Side-chain requirements of a nanobody against a MaoC-like domain

A site that combines nonpolar helical surface with an exposed strand poses a double chemical problem: a binder must cover the hydrocarbon while supplying hydrogen-bond partners to any polar groups it buries. The site studied here, on a MaoC-like domain-containing protein from a Chloroflexota bacterium, was of this kind, and the binder was a nanobody (VHH) of 122 residues. All structures and all effects on binding were computed, and none was measured.

Target sequence: MEKVIFEEVATGQPLPLLSFHLSRDDVISFHHTVGNRRHDFVSPVMVLAIAMSKMTEVMPLPFSTLHVGQQLAWYSPVLIDDHLNGQFILRNRRHSENSIFHYFDLEISKSGKLIADGKITLQTEA

Starting nanobody sequence: QVQLQESGGGSVQAGGSLTLSCAASGYTYGIYTTGWFRQAPGKENEGVAAIITFSGSTTYADSVKGRFTISRDNAKDTVYLRMNSLKPEDTAIYYCASWYLVFGGDGGERYWGQGTQVTVSS

The predicted pose of the binder on its target:
Amino acid sequence: MEKVIFEEVATGQPLPLLSFHLSRDDVISFHHTVGNRRHDFVSPVMVLAIAMSKMTEVMPLPFSTLHVGQQLAWYSPVLIDDHLNGQFILRNRRHSENSIFHYFDLEISKSGKLIADGKITLQTEA
Amino acid sequence: QVQLQESGGGSVQAGGSLTLSCAASGYTYGIYTTGWFRQAPGKENEGVAAIITFSGSTTYADSVKGRFTISRDNAKDTVYLRMNSLKPEDTAIYYCASWYLVFGGDGGERYWGQGTQVTVSS
């Protein structure tokens, strides 16, 4: 798969469509990582973590990158073994002294229906 | 608050190997990326390798690809950097760092260890 170059993404440019399967193994792995004793449900944080992880595989981030803001609005339930699609869209970049702030929208769908949307803010060094 | 402790540094001859460890404690609610940075005398700090502890996804600096491997043991909250085929230019203080992938208090924070010296002689 051809990689997206983070610094070359234009305002308004959608990133490649991401596909993720919420396998039981991934659900168990997530809950183990965050220290939950129960591993049998899907949480909104898990979906965001998978989306972010897959985004970094398509668009490697500079080592200086910090995740400084996030919002997620959830409209429909998600179950183990669901198949989701996600798309990040760069909305804006703002320069402030030694930092650049990158504002992404995130849209998550199941079977073509929007089930969540979010706003992700990344900070890098200028 | 997050505490990171590096270990495994030392002196080796060129071509040798070392494994660094980063033991973490005090994580708050969230998903972290953990990685290694290094600083040689007179040079700027540079990223070496990082791993998203949740997914195991890794990133490497071009200068270390094929020689270094980052890995994790989530049961022990420990991240490892296996360094093979070491070169004199790998000589540096190696710092473990951790930062949020998702959710993190105020966000934007990077937590640092104290560093461990790696010296590679020719």
């Amino acid at each position: 798969m051809e990689k997206v170059i983070f610094e070359e993404v234009a305002t308004g440019q959608p990133l490649p469509l991401l596909s993720f399967h919420l396998s039981r193994d991934d659900v168990i792995s997530f809950h183990h990582t965050v220290g939950n004793r129960r591993h049998d449900f899907v949480s909104p944080v898990m979906v965001l973590a998978i989306a972010m992880s897959k985004m970094t595989e398509v668009m490697p981030l500079p080592f200086s990158t910090l995740h400084v803001g996030q919002q997620l609005a959830w409209y429909s339930p998600v179950l183990i073994d669901d198949h989701l699609n996600g798309q990040f869209i760069l909305r804006n970049r703002r320069h402030s002294e030694n930092s650049i702030f990158h504002y992404f929208d995130l849209e998550i769908s199941k079977s073509g229906k929007l089930i969540a949307d979010g706003k992700i803010t990344l900070q890098t060094e200028a | 608050q997050v505490q990171l402790q590096e270990s495994g540094g030392g002196s080796v001859q060129a071509g040798g190997s070392l494994t660094l460890s980063c033991a973490a404690s005090g994580y708050t609610y969230g998903i972290y990326t953990t990685g290694w940075f290094r600083q040689a005398p007179g040079k700027e700090n540079e990223g070496v390798a990082a791993i998203i502890t949740f997914s195991g996804s890794t990133t490497y600096a071009d200068s270390v690809k094929g020689r270094f491997t980052i890995s994790r043991d989530n049961a022990k909250d420990t991240v490892y950097l296996r360094m093979n085929s070491l070169k004199p230019e790998d000589t540096a203080i190696y710092y473990c760092a951790s930062w949020y992938l998702v959710f993190g208090g105020d966000g934007g924070e990077r937590y640092w260890g104290q560093g461990t010296q790696v010296t590679v002689s020719s």

Residues were numbered sequentially along each chain, without an antibody numbering scheme. In the starting model, the nanobody's CDR1 and CDR2 loops lay against target helices bearing F30, V34, A49 and S53. CDR3 reached from the helical surface to the target strand running from L66 to Q70, and framework residue F37 joined CDR2 residues A50 and T59 against the target's loop residue F63. Each trial made one or more substitutions in the reference, meaning the best nanobody design up to that point.

In trial 1, given G30A in CDR1, the variant was expected to fall short of the reference in binding the target. G30 had only grazed target V34, and the alanine made no consistent contact. So small a change in contacts did not explain the result, although glycine may have allowed a loop conformation less accessible to alanine.

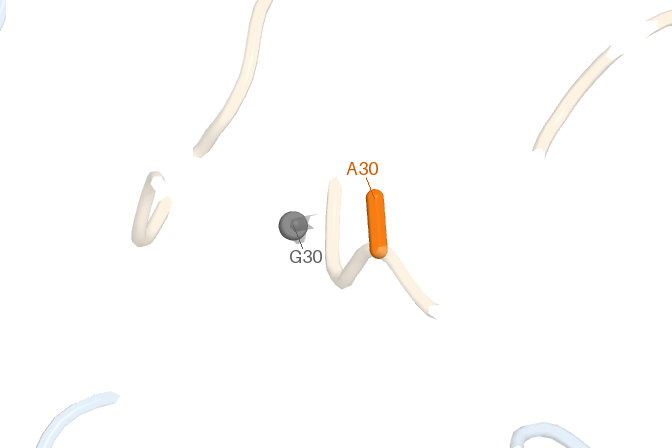
Close-up of G30A, with no target residue near enough to be drawn; in all close-ups the old side chain is gray, the new one orange and target residues blue. The close-ups each come from a single predicted structure, whose polar contacts are dashed; some don't hold up in repeat predictions, and the text doesn't count them.

In trial 2, L101F in CDR3 shifted predicted binding sharply downward. L101 had rested against target M52 while its backbone hydrogen-bonded to H67, bridging helix and strand. The variant could not be placed on the target with confidence. Since phenylalanine is also nonpolar, the likely difficulty was the size and shape of its rigid ring.

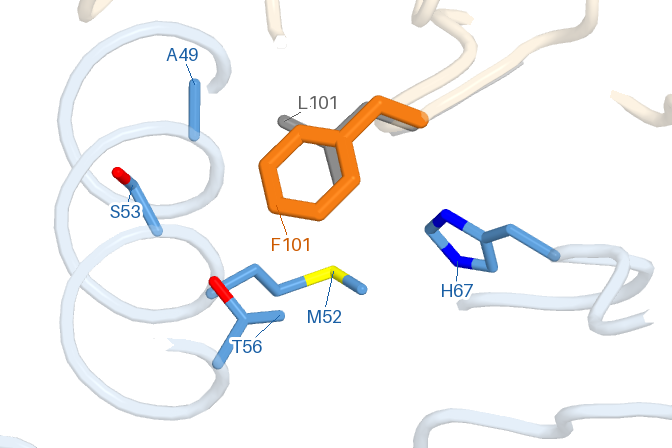
L101F with target A49, M52, S53, T56 and H67.

Trial 3 assessed R110I in CDR3, and its modelled binding was much weaker than that of the reference. R110 had hydrogen-bonded to the backbone of target F63 and T65 and lain against L66. No reliable complex emerged with isoleucine, whose short hydrocarbon side chain cannot reproduce arginine's reach or donate hydrogen bonds to backbone carbonyls.

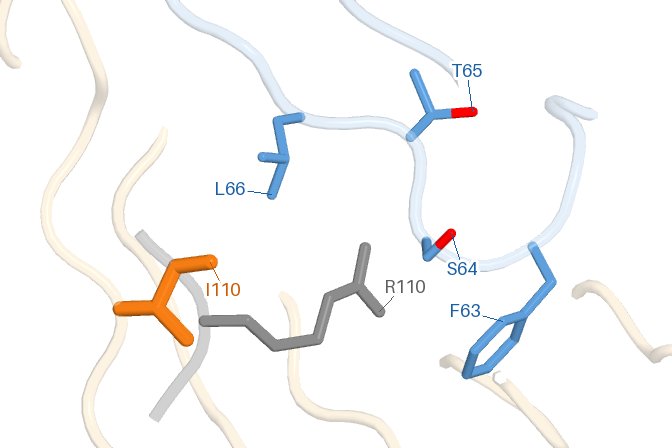
R110I with target F63, S64, T65 and L66.

In trial 4, the nanobody carrying I31L in CDR1 and I52N in CDR2 was predicted to bind far less strongly. I31 had contacted target F30 and V34, and I52 had covered S53. The variant's position was uncertain. One substitution moved a side-chain branch and the other put an amide in place of hydrocarbon, but their effects could not be separated.

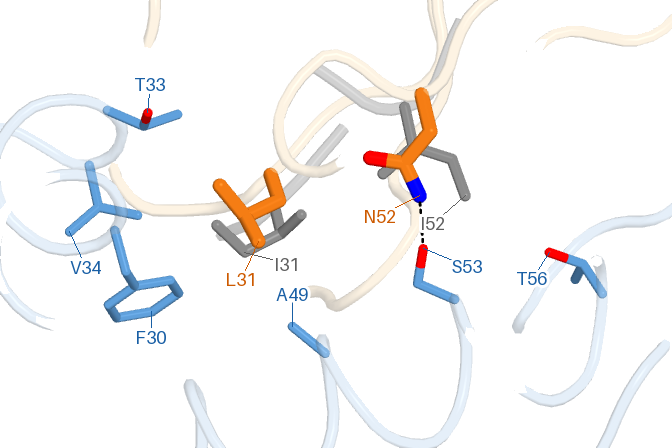
I31L and I52N with target F30, T33, V34, A49, S53 and T56.

In trial 5, with F54N in CDR2, the variant was expected to fall far below the reference. F54 had packed against target S29, F30, A49 and I50, with a backbone hydrogen bond to S29. Asparagine gave no dependable binding geometry, plausibly because a small amide could not cover this mostly nonpolar patch as the ring had.

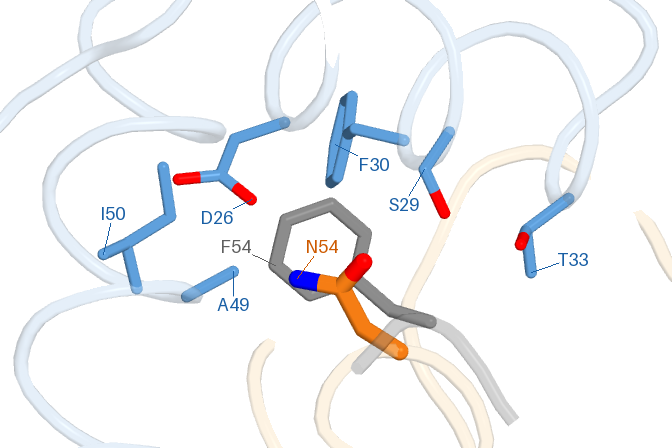
F54N with target D26, S29, F30, T33, A49 and I50.

In trial 6, I31V in CDR1 shifted predicted binding favorably. Where isoleucine had touched target F30 and V34, valine touched F30 and A49. Valine keeps the branch next to the backbone but is one carbon shorter, which may have let the loop settle more comfortably against the helices. This variant became the reference.

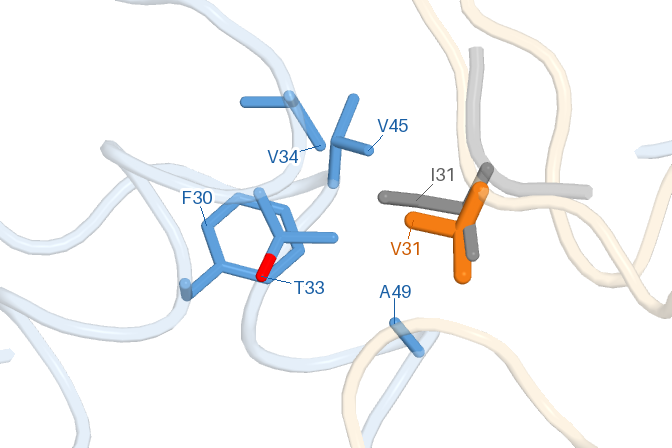
I31V with target F30, T33, V34, V45 and A49.

Trial 7 combined Y29G in CDR1, S55K in CDR2 and V102Y in CDR3, and computed binding was much weaker than that of the reference. Y29 had contacted target V45, S55 had hydrogen-bonded to S53, and V102 had sat against L48, A49 and M52. The variant found no well-defined position. Crowding by the larger lysine or tyrosine was plausible, but no single cause could be assigned.

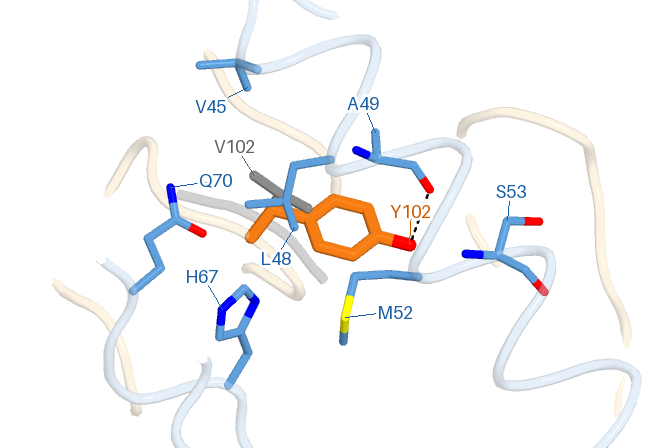
V102Y with target V45, L48, A49, M52, S53, H67 and Q70.

In trial 8, the nanobody with Y100N, F103I and G104I, all in CDR3, was predicted to bind more strongly. N100, like the tyrosine, only brushed target H67. I103 preserved phenylalanine's packing along target H67, V68, G69 and Q70 and its backbone hydrogen bond to Q70, so that contact did not require a ring. I104 reached target V45, where glycine had made no lasting contact. Elsewhere, nanobody Y29 gained contact with N36 and L101 with A49, while V102 lost M52. The loop may have fitted better overall, but no substitution could be credited alone. All three were carried into the new reference.

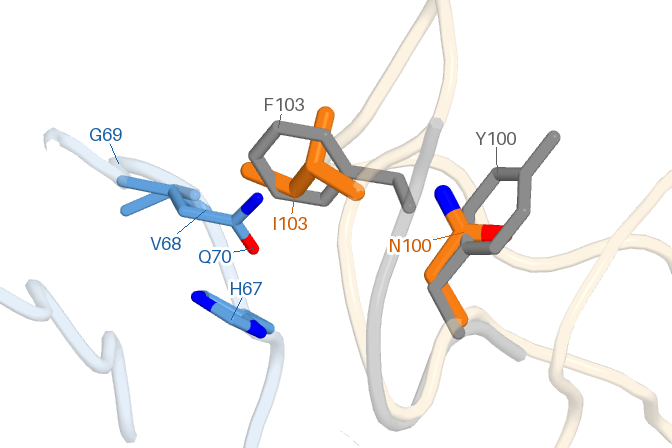
F103I and Y100N with target H67, V68, G69 and Q70.

In trial 9, given F54V and S55G in CDR2 and L101S in CDR3, the variant was expected to bind far more weakly than the reference. F54 had covered target F30, T33, A49, I50 and S53, S55 had hydrogen-bonded to S53, and L101 had packed against A49 and M52. No trustworthy complex was obtained. All three side chains became smaller, probably removing too much nonpolar surface along with the serine's hydrogen bond.

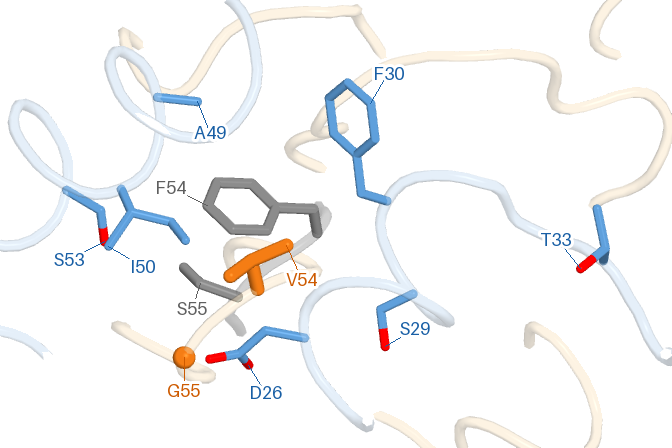
F54V and S55G with target D26, S29, F30, T33, A49, I50 and S53.

In trial 10, Y29G in CDR1 and I104A in CDR3 left predicted binding about where it was. Y29 had touched target V34 and N36 and hydrogen-bonded to N36, and I104 had touched V45. Neither replacement kept a stable contact, and nanobody S57 also lost its packing against target E57. These contacts therefore appeared dispensable, which argued against I104 as the main source of the gain in trial 8 and Y29G as the main source of the loss in trial 7. The reference was retained.

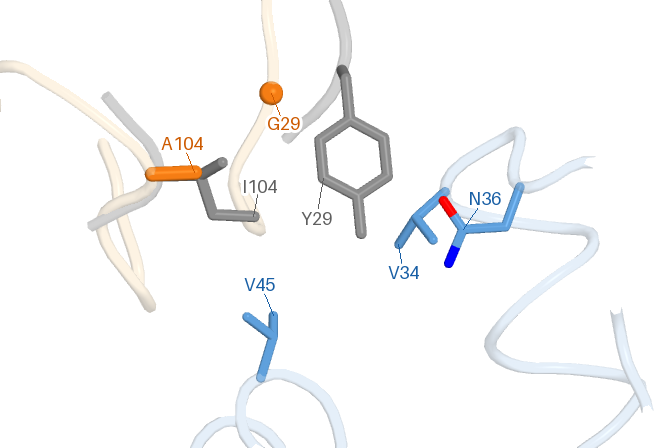
Y29G and I104A with target V34, N36 and V45.

Trial 11 examined V102S in CDR3, whose modelled binding was far below that of the reference. V102 had packed against target L48 and A49, and the serine variant could not be positioned reliably. A hydroxyl would find little to pair with on those hydrocarbon side chains. Together with the tyrosine in trial 7, this suggested a preference for a compact, nonpolar residue.

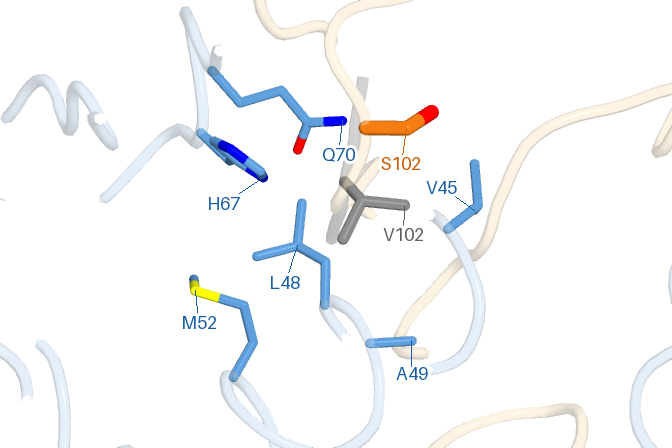
V102S with target V45, L48, A49, M52, H67 and Q70.

In trial 12, the nanobody bearing S55H in CDR2 was predicted to bind much less strongly. This variant still had a defined interface. Histidine leaned on target S53 without the hydrogen bond that serine had made, and a new backbone hydrogen bond from nanobody F54 to target S29 did not compensate. The position seemed to favor a short hydroxyl side chain, consistent with the earlier variants containing lysine or glycine there.

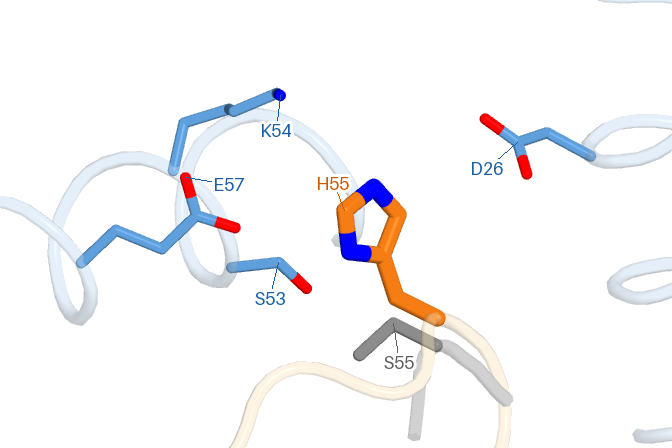
S55H with target D26, S53, K54 and E57.

In trial 13, with L101D and R110K in CDR3, the variant was expected to fall well short of the reference, by a large margin. L101 had contacted target A49, M52 and H67, and R110 had engaged F63, T65 and L66. The model gave no secure placement. Aspartate would bring a charge against nonpolar surface, while lysine keeps arginine's charge but lacks its broad array of hydrogen-bond donors. Either could have contributed.

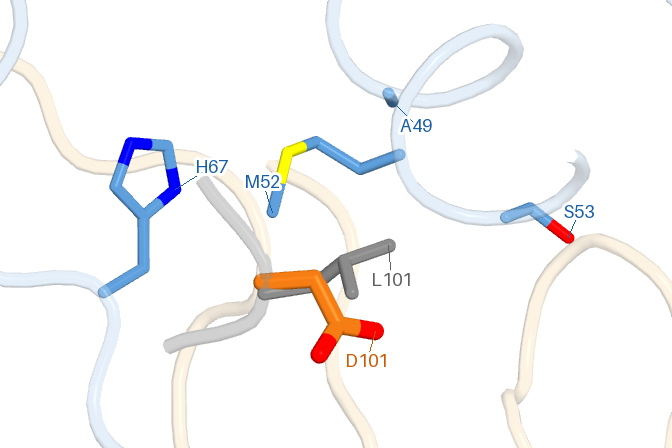
L101D with target A49, M52, S53 and H67.

In trial 14, V31R in CDR1, together with I103Y and G108P in CDR3, lowered predicted binding greatly. V31 had packed against target F30 and A49, I103 had run along H67 to Q70, and G108 had made a backbone-to-backbone hydrogen bond with H67. The variant's placement was unresolved. Arginine is long and charged for a nonpolar contact, and proline restricts the backbone and lacks an amide hydrogen. Tyrosine was harder to fault, since phenylalanine had been accommodated there, and none of the three was tested alone.

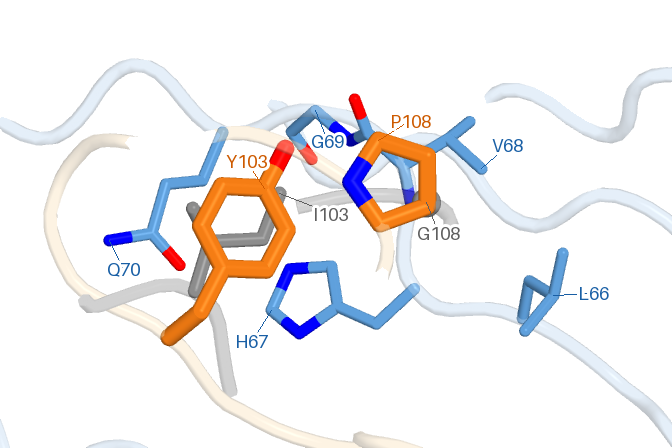
I103Y and G108P with target L66, H67, V68, G69 and Q70.

Trial 15 tested F54M in CDR2, and computed binding was far weaker than that of the reference. The ring had covered target F30, T33, A49, I50 and S53, whereas methionine yielded no convincing complex. Nonpolar character was apparently insufficient. The results with asparagine and methionine alone, and with valine in combination, all fitted a need for a broad, flat side chain.

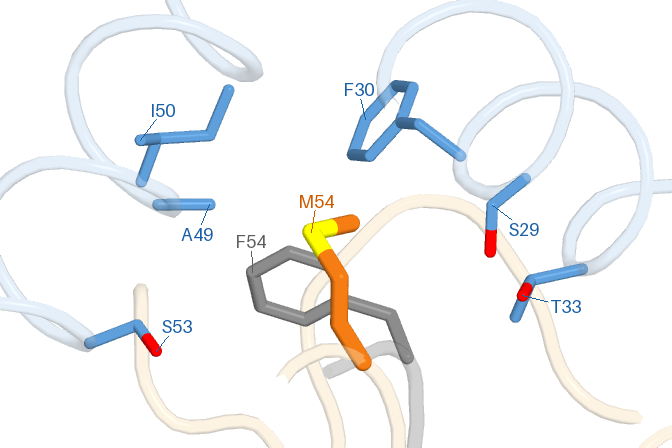
F54M with target S29, F30, T33, A49, I50 and S53.

In trial 16, the nanobody with W99T, L101V and R110K, all in CDR3, was predicted to bind far less strongly. W99 and R110 had both lain against target L66, R110 had bonded to the backbone of F63 and T65, and L101 had reached A49 and M52. No binding arrangement was well supported. Shorter side chains may have left these surfaces uncovered, although the individual contributions remained unknown.

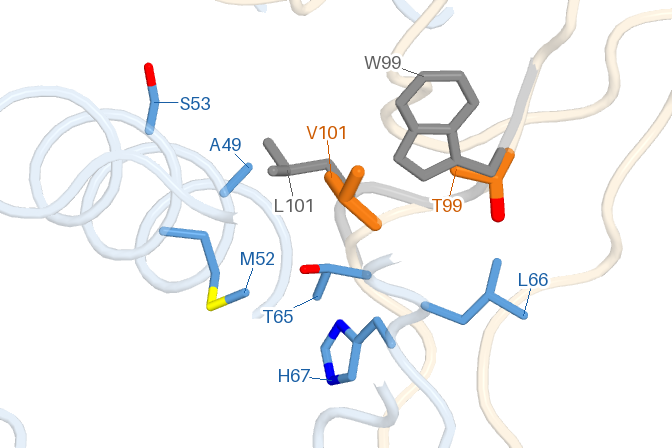
L101V and W99T, with the variant laid onto the earlier design's pose, beside target A49, M52, S53, T65, L66 and H67.

In trial 17, given L101P and I103Y in CDR3, the variant was expected to fall far behind the reference. Besides their packing contacts, L101 and I103 had made backbone hydrogen bonds to target H67 and Q70, respectively. The variant had no clear position on the target. Proline could have distorted this stretch of backbone as well as removing leucine's reach, but a contribution from tyrosine could not be excluded.

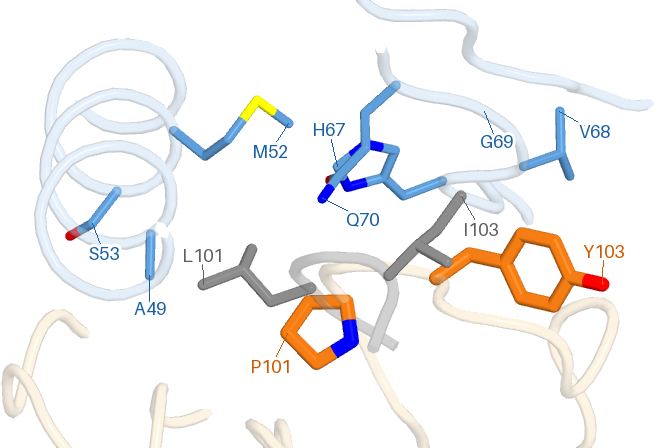
I103Y and L101P with target A49, M52, S53, H67, V68, G69 and Q70.

In trial 18, S57T in CDR2 and E109K in CDR3 shifted predicted binding upward. T57 kept serine's hydrogen bonds to target S53 and E57 and its packing against E57. K109, like the glutamate, made only marginal contact with target L66, but neighboring R110 gained a hydrogen bond to the backbone of target S64. Threonine's methyl group may have steadied its hydroxyl, or the charge reversal may have repositioned R110; the trial did not distinguish these possibilities. Both substitutions were kept.

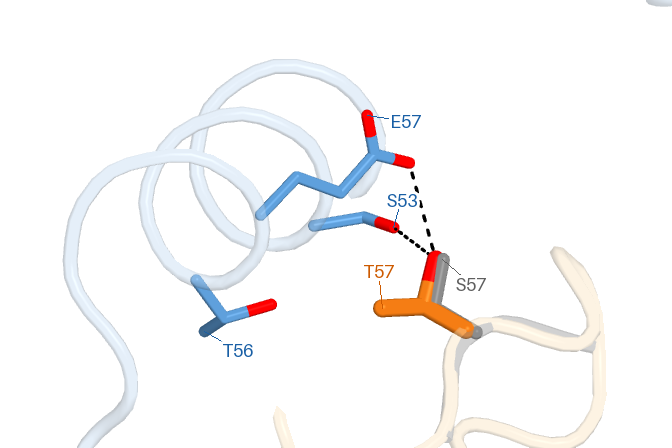
S57T with target S53, T56 and E57.

The trial 18 variant was the best design overall. It carried I31V, S57T, Y100N, F103I, G104I and E109K, had a confidently modelled interface, and was predicted to bind far better than the starting nanobody.

Final nanobody sequence: QVQLQESGGGSVQAGGSLTLSCAASGYTYGVYTTGWFRQAPGKENEGVAAIITFSGTTTYADSVKGRFTISRDNAKDTVYLRMNSLKPEDTAIYYCASWNLVIIGDGGKRYWGQGTQVTVSS

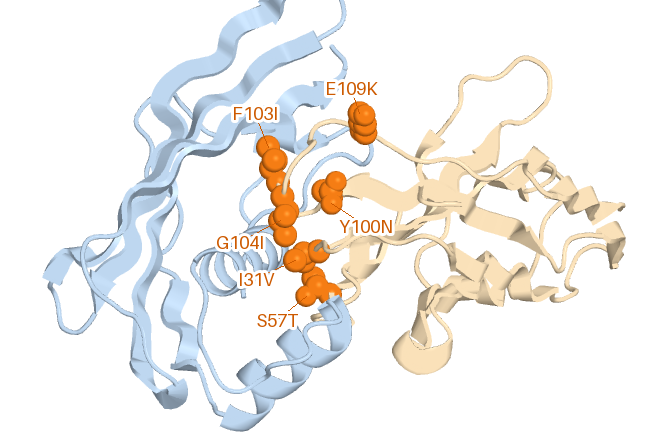
The whole final complex, with the target pale blue, the nanobody pale orange and the side chains that differ from the start as orange spheres.

On the target's helices, the predictions favored closely fitted nonpolar side chains from the nanobody: phenylalanine at 54 over F30, T33, A49, I50 and S53, valine at 31 against F30 and A49, leucine at 101 against A49 and M52, and valine at 102 against L48 and A49. Beside these, they favored small hydroxyl residues, with serine at 55 bonding to target S53 and threonine or serine at 57 bonding to S53 and E57. Along the target's strand and adjoining loop, they favored backbone hydrogen bonds from nanobody positions 101, 103 and 108 to H67 and Q70, and arginine at 110 to engage the backbone of F63 to T65. Nanobody F37, A50 and T59 against target F63, I52 against S53 and W99 against L66 completed the interface, though none was varied alone. The side chains at 29 and 104 appeared expendable.

The predictions disfavored alanine at 30, polar replacements at 54 and 102, a flexible chain at 54, a ring at 55 or 101, and a short hydrocarbon at 110. Variants with charges at 31 or 101, prolines at 101 or 108, or lysine at 110 also fared poorly, but only in combination with other substitutions. Overall, the modelled site favored side chains matched in shape as well as polarity, with the hydrogen bonds to its strand and loop left intact.